Scientist: The target is an HPt (histidine-containing phosphotransfer) domain-containing protein from Bacillota: MGLIENVFFLDTEAGLAYCGDDEELYGEILEEYVEANHLEKLEKLFVEKNWPDYQINIHAVKSSSKTIGAFELYEHAMALERACKDSDTEYILLNHADVMEEYRHMVSNIKEALSED

The starting nanobody, numbered straight along the chain, is: QVQLVESGGGLVQAGGSLRLSCAASGRTLLIDATGWFRQAPGKEREFVAVVYRFDGDTDYAHSVKGRFTISRDNAKNTVYLQMNSLKPEDTAVYYCAVLDIFDGSYEFDYWGQGTQVTVSS

The two are predicted to dock like this:
């Protein structure tokens, strides 16, 4: 089983296209996605109500998720980023937990897929 | 790792134009944003313009809005800064810098060496 087949939950055609159809680079980007995991920092920033730094970190989740083909997470991270820019703290408070759970699962699933290859 | 090389600087008279180039090499597909910054003698480095990879959104410092245009040529891995209606106050070393798609800080990760722009009155 190749790495691409192991990450069936991603839009790998889109992810490969963003990587110039370079499968080795796509795999390296997936490894960095897991390593750069922003989850713990986002949880801390949420508790602190540090929305400027939260915005920066959720932007990284948005951009990296689109790059690998995780489009649902990309859209949800984008909505949180937008809420930061608009000072819509109610939206952040209501949606943070669900998006973090989605992100946790994404990182975990990719990590598992990388170890099987 | 991304390496950046600026070019296109020089001496120009006020009211003139220059086009700066920022050529990227290395792991360029990791770039989320490319920005231009400048530093005049005795001053702090200041933001000039930025372009984002995925949606092509741009932003500009107030002092250059309407005169400068940032653009990206994906095929050449090159970002340009078209500078029109130049003023002596635009005299500075211009740097390009990139933000990595994984970076959760607001410091740009990789910087070029800089290219000198001098605008004579």
């Amino acid at each position: 089983m190749g790495l691409i087949e192991n990450v069936f939950f991603l839009d790998t055609e889109a992810g490969l296209a963003y990587c110039g159809d370079d499968e080795e680079l796509y795999g390296e980007i997936l490894e960095e996605y897991v390593e750069a995991n922003h989850l713990e920092k986002l949880e801390k920033l949420f508790v602190e109500k540090n929305w400027p730094d939260y915005q920066i970190n959720i932007h990284a989740v948005k951009s990296s998720s689109k790059t690998i083909g995780a489009f649902e997470l990309y859209e949800h991270a984008m909505a949180l980023e937008r809420a930061c820019k608009d000072s819509d703290t109610e939206y952040i408070l209501l949606n943070h937990a669900d998006v973090m759970e989605e992100y946790r699962h994404m990182v975990s699933n990719i990590k598992e897929a990388l170890s099987e290859d | 790792q991304v390496q950046l090389v600026e070019s296109g600087g020089g001496l120009v008279q006020a009211g003139g134009s220059l086009r700066l180039s920022c050529a990227a090499s290395g792991r360029t597909l990791l770039i989320d944003a490319t920005g231009w910054f400048r530093q005049a003698p005795g001053k702090e480095r200041e933001f000039v313009a930025v372009v984002y990879r995925f949606d092509g959104d741009t932003d500009y410092a107030h002092s250059v809005k309407g005169r400068f245009t940032i653009s990206r040529d994906n095929a050449k891995n090159t970002v340009y800064l078209q500078m029109n209606s130049l003023k002596p106050e635009d005299t500075a070393v211009y740097y390009c810098a990139v933000l990595d798609i994984f970076d959760g800080s607001y410091e740009f990760d990789y910087w070029g060496q800089g290219t000198q722009v001098t605008v004579s009155s």

Colleague: Every structure and binding effect here is a computational prediction, not a measurement.

Scientist: Does Asp55→Glu in the binder's CDR2 tend to improve or spoil binding?

Colleague: It is predicted to do neither. Asp55 has no stable partner, while the longer glutamate reaches the target's Lys62 for a salt bridge. That brings no clear gain, so the starting design remains the current lead.

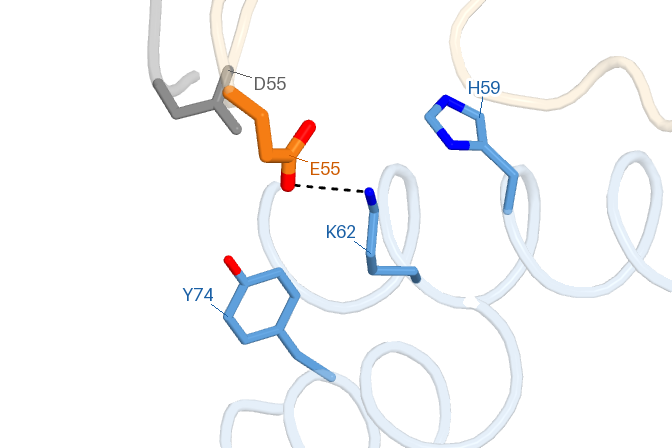
Asp55→Glu near the target's His59, Lys62 and Tyr74, with the old side chain gray, the new one orange and target residues blue. Only one of the repeated predictions is pictured each time, with dashes for its possible hydrogen bonds; the description keeps to bonds found in a majority of the models.

Scientist: Does binding rise after Arg27→Lys in CDR1?

Colleague: No, predicted binding stays flat, and Arg27 stays. Both side chains are long and positive, and each forms a salt bridge with the target's Glu28.

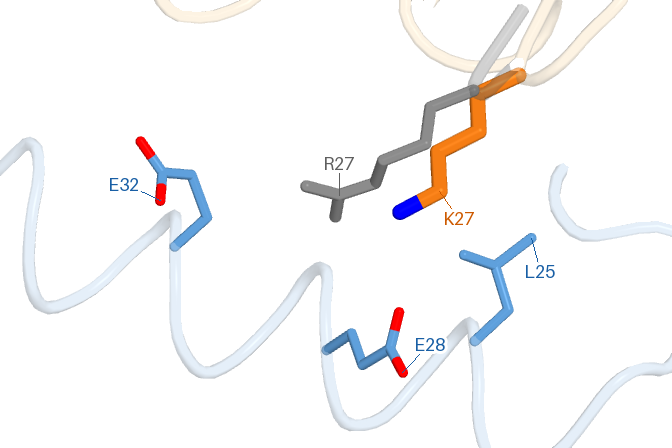
Arg27→Lys with the target's Leu25, Glu28 and Glu32.

Scientist: What is the expected outcome of Tyr52→Phe in CDR2?

Colleague: Probably unchanged binding, so the swap is not kept. Either ring rests against the target's His59, which suggests the hydroxyl adds little.

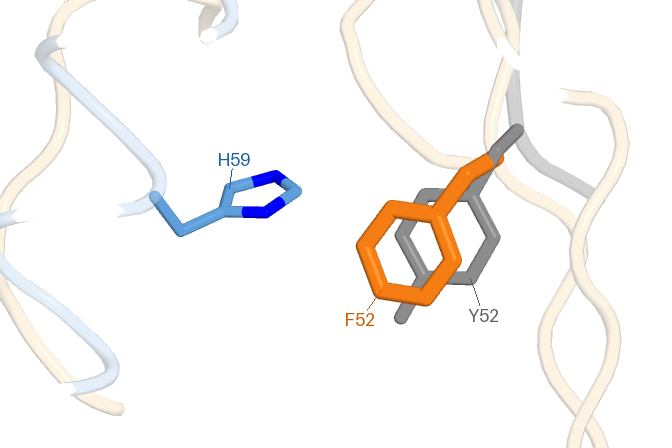
Tyr52→Phe with the target's His59.

Scientist: How does Tyr106→Pro in CDR3 affect recognition of the target?

Colleague: Predicted recognition improves, and this variant becomes the current lead. Proline lies against the target's Ile56 just as tyrosine does, and the binder's Leu29 gains contact with the target's Ile29. Proline restricts the backbone, so it may steady the loop while preserving a nonpolar contact.

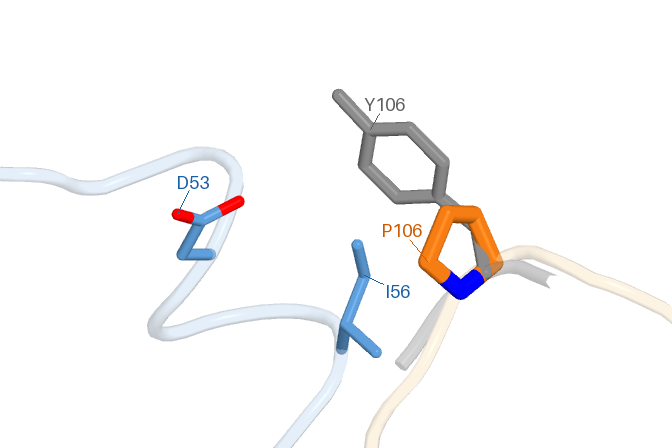
Tyr106→Pro with the target's Asp53 and Ile56.

Scientist: Would you class Gly104→Met in CDR3 as enhancing, neutral or detrimental?

Colleague: Strongly detrimental to predicted affinity, so it is dropped. Glycine sits in light contact with the target's His38, Lys41, Ile56, Asn57 and Ala60. With methionine, the binder has no reliably predicted placement. I infer that there is too little room for a long side chain.

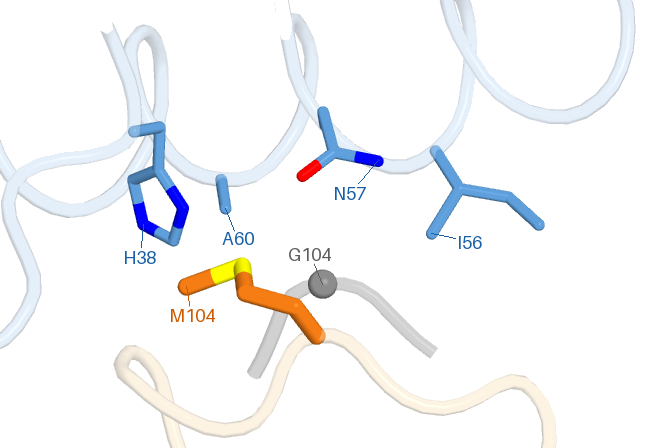
Gly104→Met with the target's His38, Ile56, Asn57 and Ala60.

Scientist: Does Asp55→Glu/Ile101→Val, in CDR2 and CDR3, tend to help or hurt?

Colleague: It tends to help predicted binding, and both swaps enter the current lead. Asp55 by now pairs with the target's Lys62. Glutamate keeps that salt bridge, lies against the lysine and adds a hydrogen bond to the target's Tyr74. The smaller Val101 keeps isoleucine's contact with the target's Ser63 but loses Thr67. Glu55 alone was neutral in an earlier background and valine is not tested alone, so neither can take the credit.

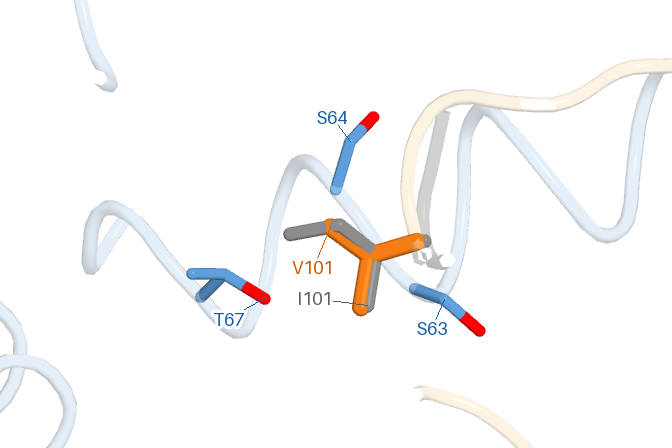
Ile101→Val with the target's Ser63, Ser64 and Thr67.

Scientist: Does binding rise with Phe54→Leu in CDR2?

Colleague: No, it is predicted to fall, so Phe54 stays. The ring spans the target's Tyr18, Ser63 and Lys66, whereas leucine loses Ser63. A branched nonpolar side chain may cover this partly polar patch less well.

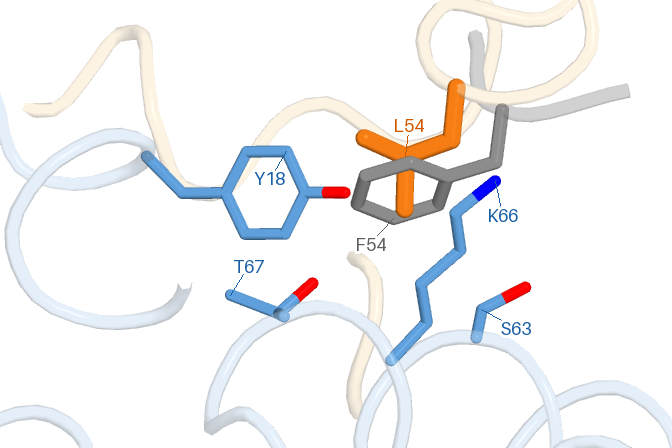
Phe54→Leu with the target's Tyr18, Ser63, Lys66 and Thr67.

Scientist: What should we expect from Phe54→Tyr?

Colleague: Probably unchanged binding. Tyrosine keeps all of phenylalanine's partners and also touches and hydrogen-bonds to the target's Thr67. That bond may only repay the cost of taking the hydroxyl out of water. The current lead stands.

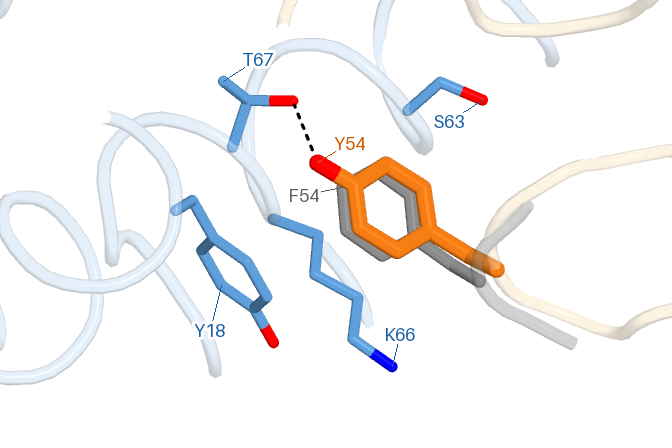
Phe54→Tyr with the target's Tyr18, Ser63, Lys66 and Thr67.

Scientist: What does Asp32→Gln in CDR1 do to recognition?

Colleague: Predicted recognition suffers badly, and the swap is rejected. Aspartate hydrogen-bonds to the target's His59 and Ser63. Glutamine still touches both but bonds only to His59. The short, charged side chain seems to suit this pair, though length and charge change together here.

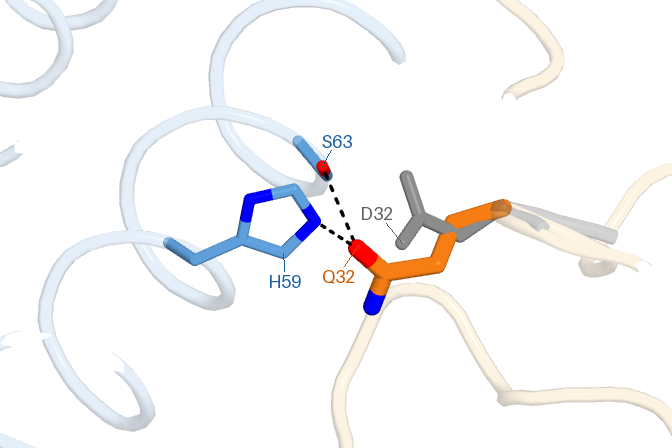
Asp32→Gln with the target's His59 and Ser63.

Scientist: How would you classify Leu30→Phe/Phe54→Ile, in CDR1 and CDR2?

Colleague: Detrimental in the prediction, so neither is kept. Phe30 adds the target's Leu25 to leucine's contact with Ile29, but Ile54 loses the target's Tyr18. The binder's Leu29 gains a backbone hydrogen bond to that tyrosine, while its Arg27 loses a salt bridge to the target's Glu32. The result echoes leucine at 54, but either swap could be responsible.

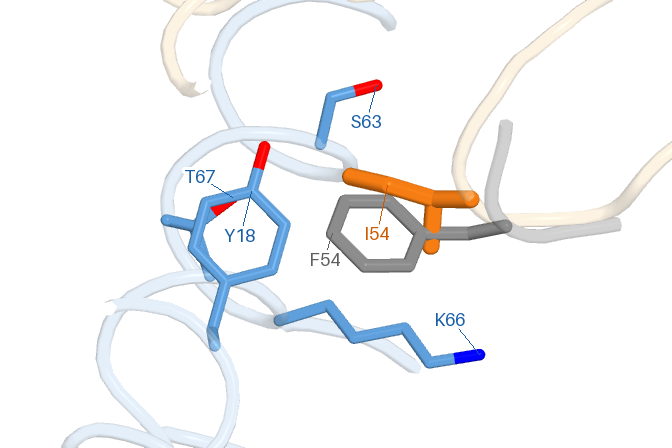
Phe54→Ile with the target's Tyr18, Ser63, Lys66 and Thr67.

Scientist: Does Leu99→Lys in CDR3 tend to improve or spoil binding?

Colleague: It improves predicted binding greatly, giving a new current lead. Leucine has no lasting contact with the target, and lysine only grazes the target's Ile56, so the contacts don't explain the gain. An effect on loop shape or overall charge is possible, but that is conjecture.

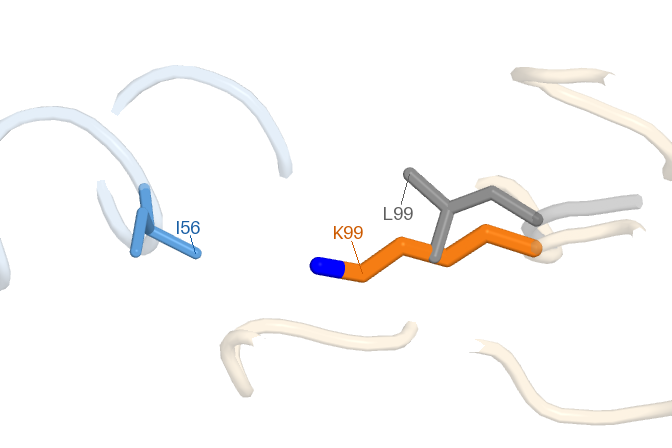
Leu99→Lys with the target's Ile56.

Scientist: Does binding go up after Leu29→Val in CDR1?

Colleague: Yes, it is predicted to rise, and Val29 joins the current lead. Leucine leans on the target's Cys19, while valine settles against Tyr18 and Ile29. The binder's Arg27 gains a salt bridge to the target's Glu28, and its Pro106 regains the target's Ile56. The binder's Leu30 eases off the target's Ile29, and its Asp100 no longer sits near the like-charged target Glu32. The shorter side chain may let the loops seat better.

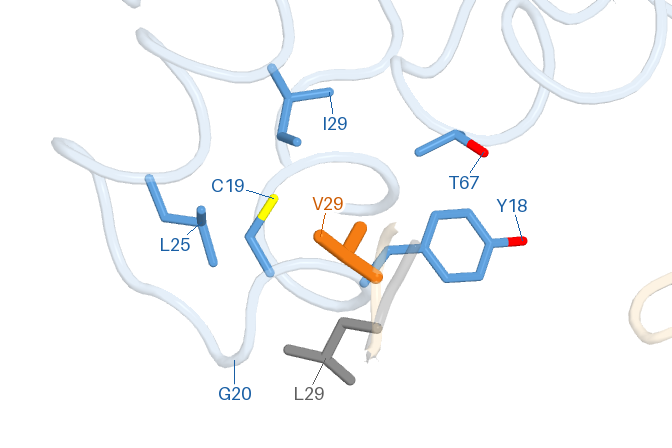
Leu29→Val with the target's Tyr18, Cys19, Leu25 and Ile29.

Scientist: What is the likely outcome of Tyr52→Phe/Phe54→Tyr?

Colleague: Predicted binding is about the same, as with each swap alone, so neither is adopted. Position 52 still meets the target's His59, and Tyr54 again adds a hydrogen bond to Thr67. The binder's Glu55 also touches the target's Met78, without evident benefit.

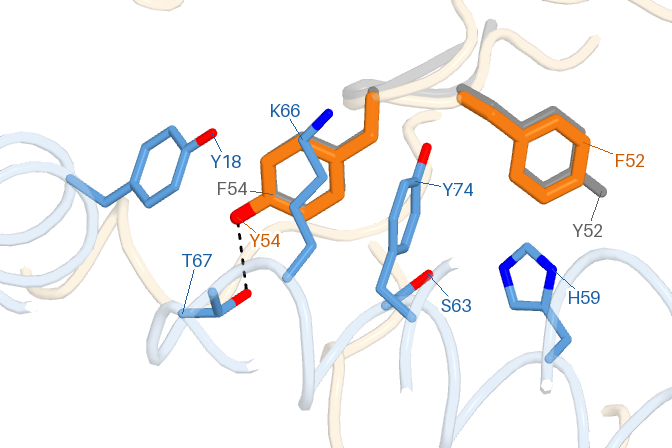
Tyr52→Phe/Phe54→Tyr with the target's Tyr18, His59, Ser63, Lys66 and Thr67.

Scientist: How does recognition respond to Leu30→Pro in CDR1?

Colleague: It suffers in the prediction, so Leu30 stays. Leucine only brushes the target's Ile29 and Glu32. Proline sits more firmly on Ile29, but the binder's Val29 loses that contact, and its Asp100 again approaches the target's Glu32. Proline may be reshaping the loop at its neighbours' expense.

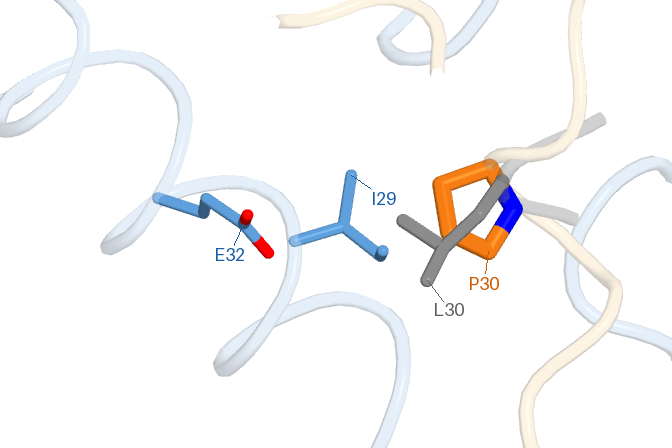
Leu30→Pro with the target's Ile29 and Glu32.

Scientist: Is Phe54→Asp enhancing, neutral or detrimental?

Colleague: Neutral for predicted affinity, and Phe54 stays. Aspartate gives up the target's Ser63 but hydrogen-bonds to Tyr18 and still touches Lys66. The binder's Arg53 now meets the target's Tyr18 and bonds to Thr67, and its Glu55 touches the target's Met78, though its Asp32 loses the bond to Ser63. New polar contacts may make up for the ring in a way leucine cannot.

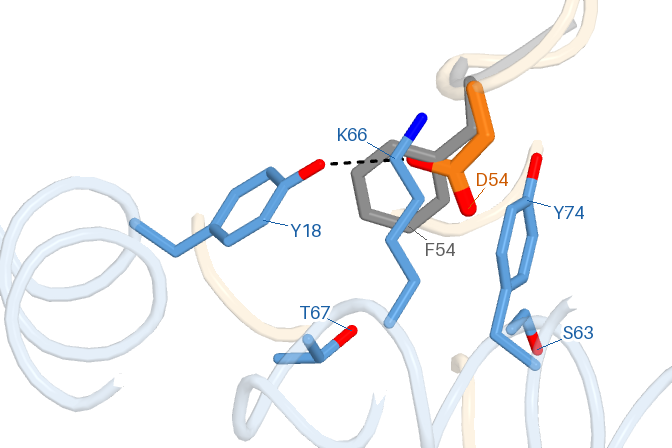
Phe54→Asp with the target's Tyr18, Ser63, Lys66 and Thr67.

Scientist: Does Val101→Tyr/Gly104→Leu in CDR3 tend to strengthen or weaken binding?

Colleague: It weakens predicted binding sharply, and both are discarded. Tyr101 extends from the target's Ser63 to Ser64 and Thr67, hydrogen-bonding to the latter, and the binder's Glu55 reaches the target's Met78. But Leu104 presses on the target's His38 and lacks glycine's backbone hydrogen bond to Asn57. The binder's Phe102 loses its backbone bond to that histidine, and its Pro106 leaves the target's Ile56. Crowding at 104 would fit the methionine result, but Tyr101 may contribute too.

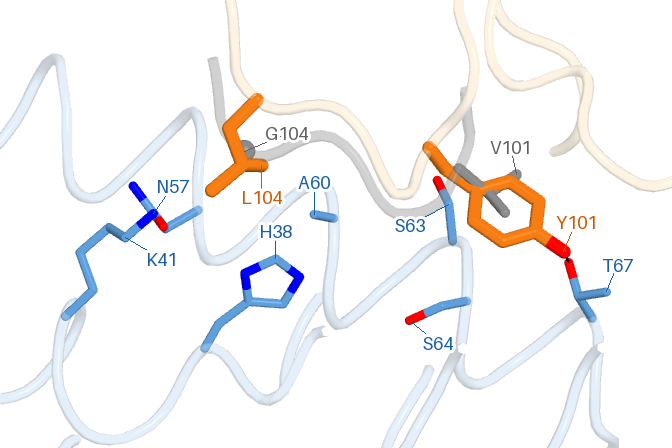
Val101→Tyr/Gly104→Leu with the target's His38, Asn57, Ser63, Ser64 and Thr67.

Scientist: Does binding rise after Arg27→Glu?

Colleague: No, it stays level in the prediction, and Arg27 is retained. Arginine's salt bridges to the target's Glu28 and Glu32 vanish, leaving glutamate near the like-charged Glu28 and the binder's Asp100 near the target's Glu32. The contacts don't account for this tolerance. Perhaps water screens these charges.

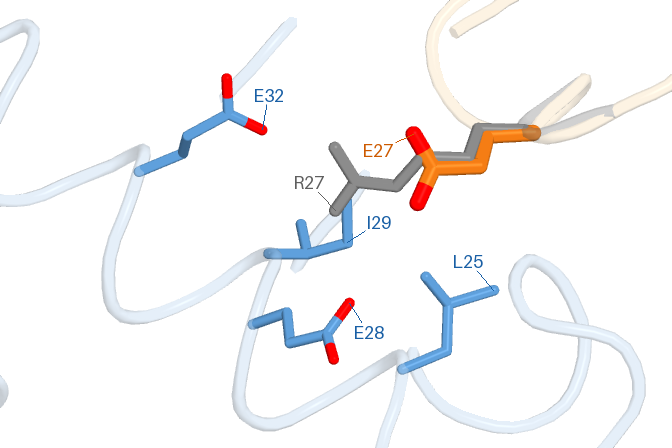
Arg27→Glu with the target's Leu25, Glu28, Ile29 and Glu32.

Scientist: What is the expected result of Gly104→Ser?

Colleague: Probably unchanged binding, so glycine stays. Where glycine bonds to the target's Asn57 through its backbone, serine touches Asn57 and hydrogen-bonds to both it and Lys41. A small polar side chain apparently fits where bulkier ones do not.

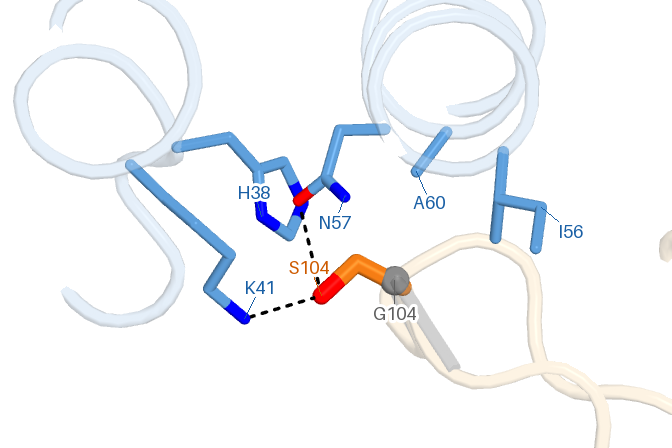
Gly104→Ser with the target's His38, Lys41, Ile56, Asn57 and Ala60.

Scientist: Which design comes out best overall?

Colleague: The one carrying Leu29→Val/Asp55→Glu/Leu99→Lys/Ile101→Val/Tyr106→Pro. It is predicted to bind far better than the start, with a confidently modelled interface.

Its sequence is: QVQLVESGGGLVQAGGSLRLSCAASGRTVLIDATGWFRQAPGKEREFVAVVYRFEGDTDYAHSVKGRFTISRDNAKNTVYLQMNSLKPEDTAVYYCAVKDVFDGSPEFDYWGQGTQVTVSS

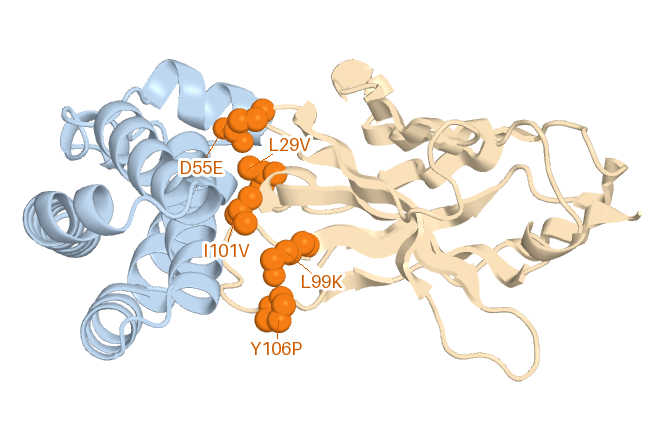
The final complex, with the target pale blue, the binder pale orange and side chains that differ from the start as orange spheres.

Scientist: So what does this target want from a binder?

Colleague: The predictions favor a snug fit against its helices. In CDR1, that means a compact Val29 against the target's Tyr18 and Ile29, and a short, acidic Asp32 bonding to the target's His59 and Ser63. In CDR2, they favor a ring at 52 on the target's His59, and Glu55 reaching its Lys62 and Tyr74. Position 54, facing the target's Tyr18 and Lys66, accepts an aromatic ring or aspartate.

In CDR3, they favor Lys99, for unclear reasons, a small Val101 on the target's Ser63, glycine or serine at 104 beside its Asn57, and Pro106 on its Ile56. Val101 and Glu55 are supported only as a pair. The binder's Phe102 is never varied, but lies broadly across the target's Glu32, Tyr33, Ala36 and Ser64, with a backbone bond to His38.

They disfavor bulk at binder position 104, glutamine at 32, proline at 30, and leucine or possibly isoleucine at 54. Charge at 27 seems to matter little, and an extra hydrogen bond or salt bridge does not reliably improve predicted binding.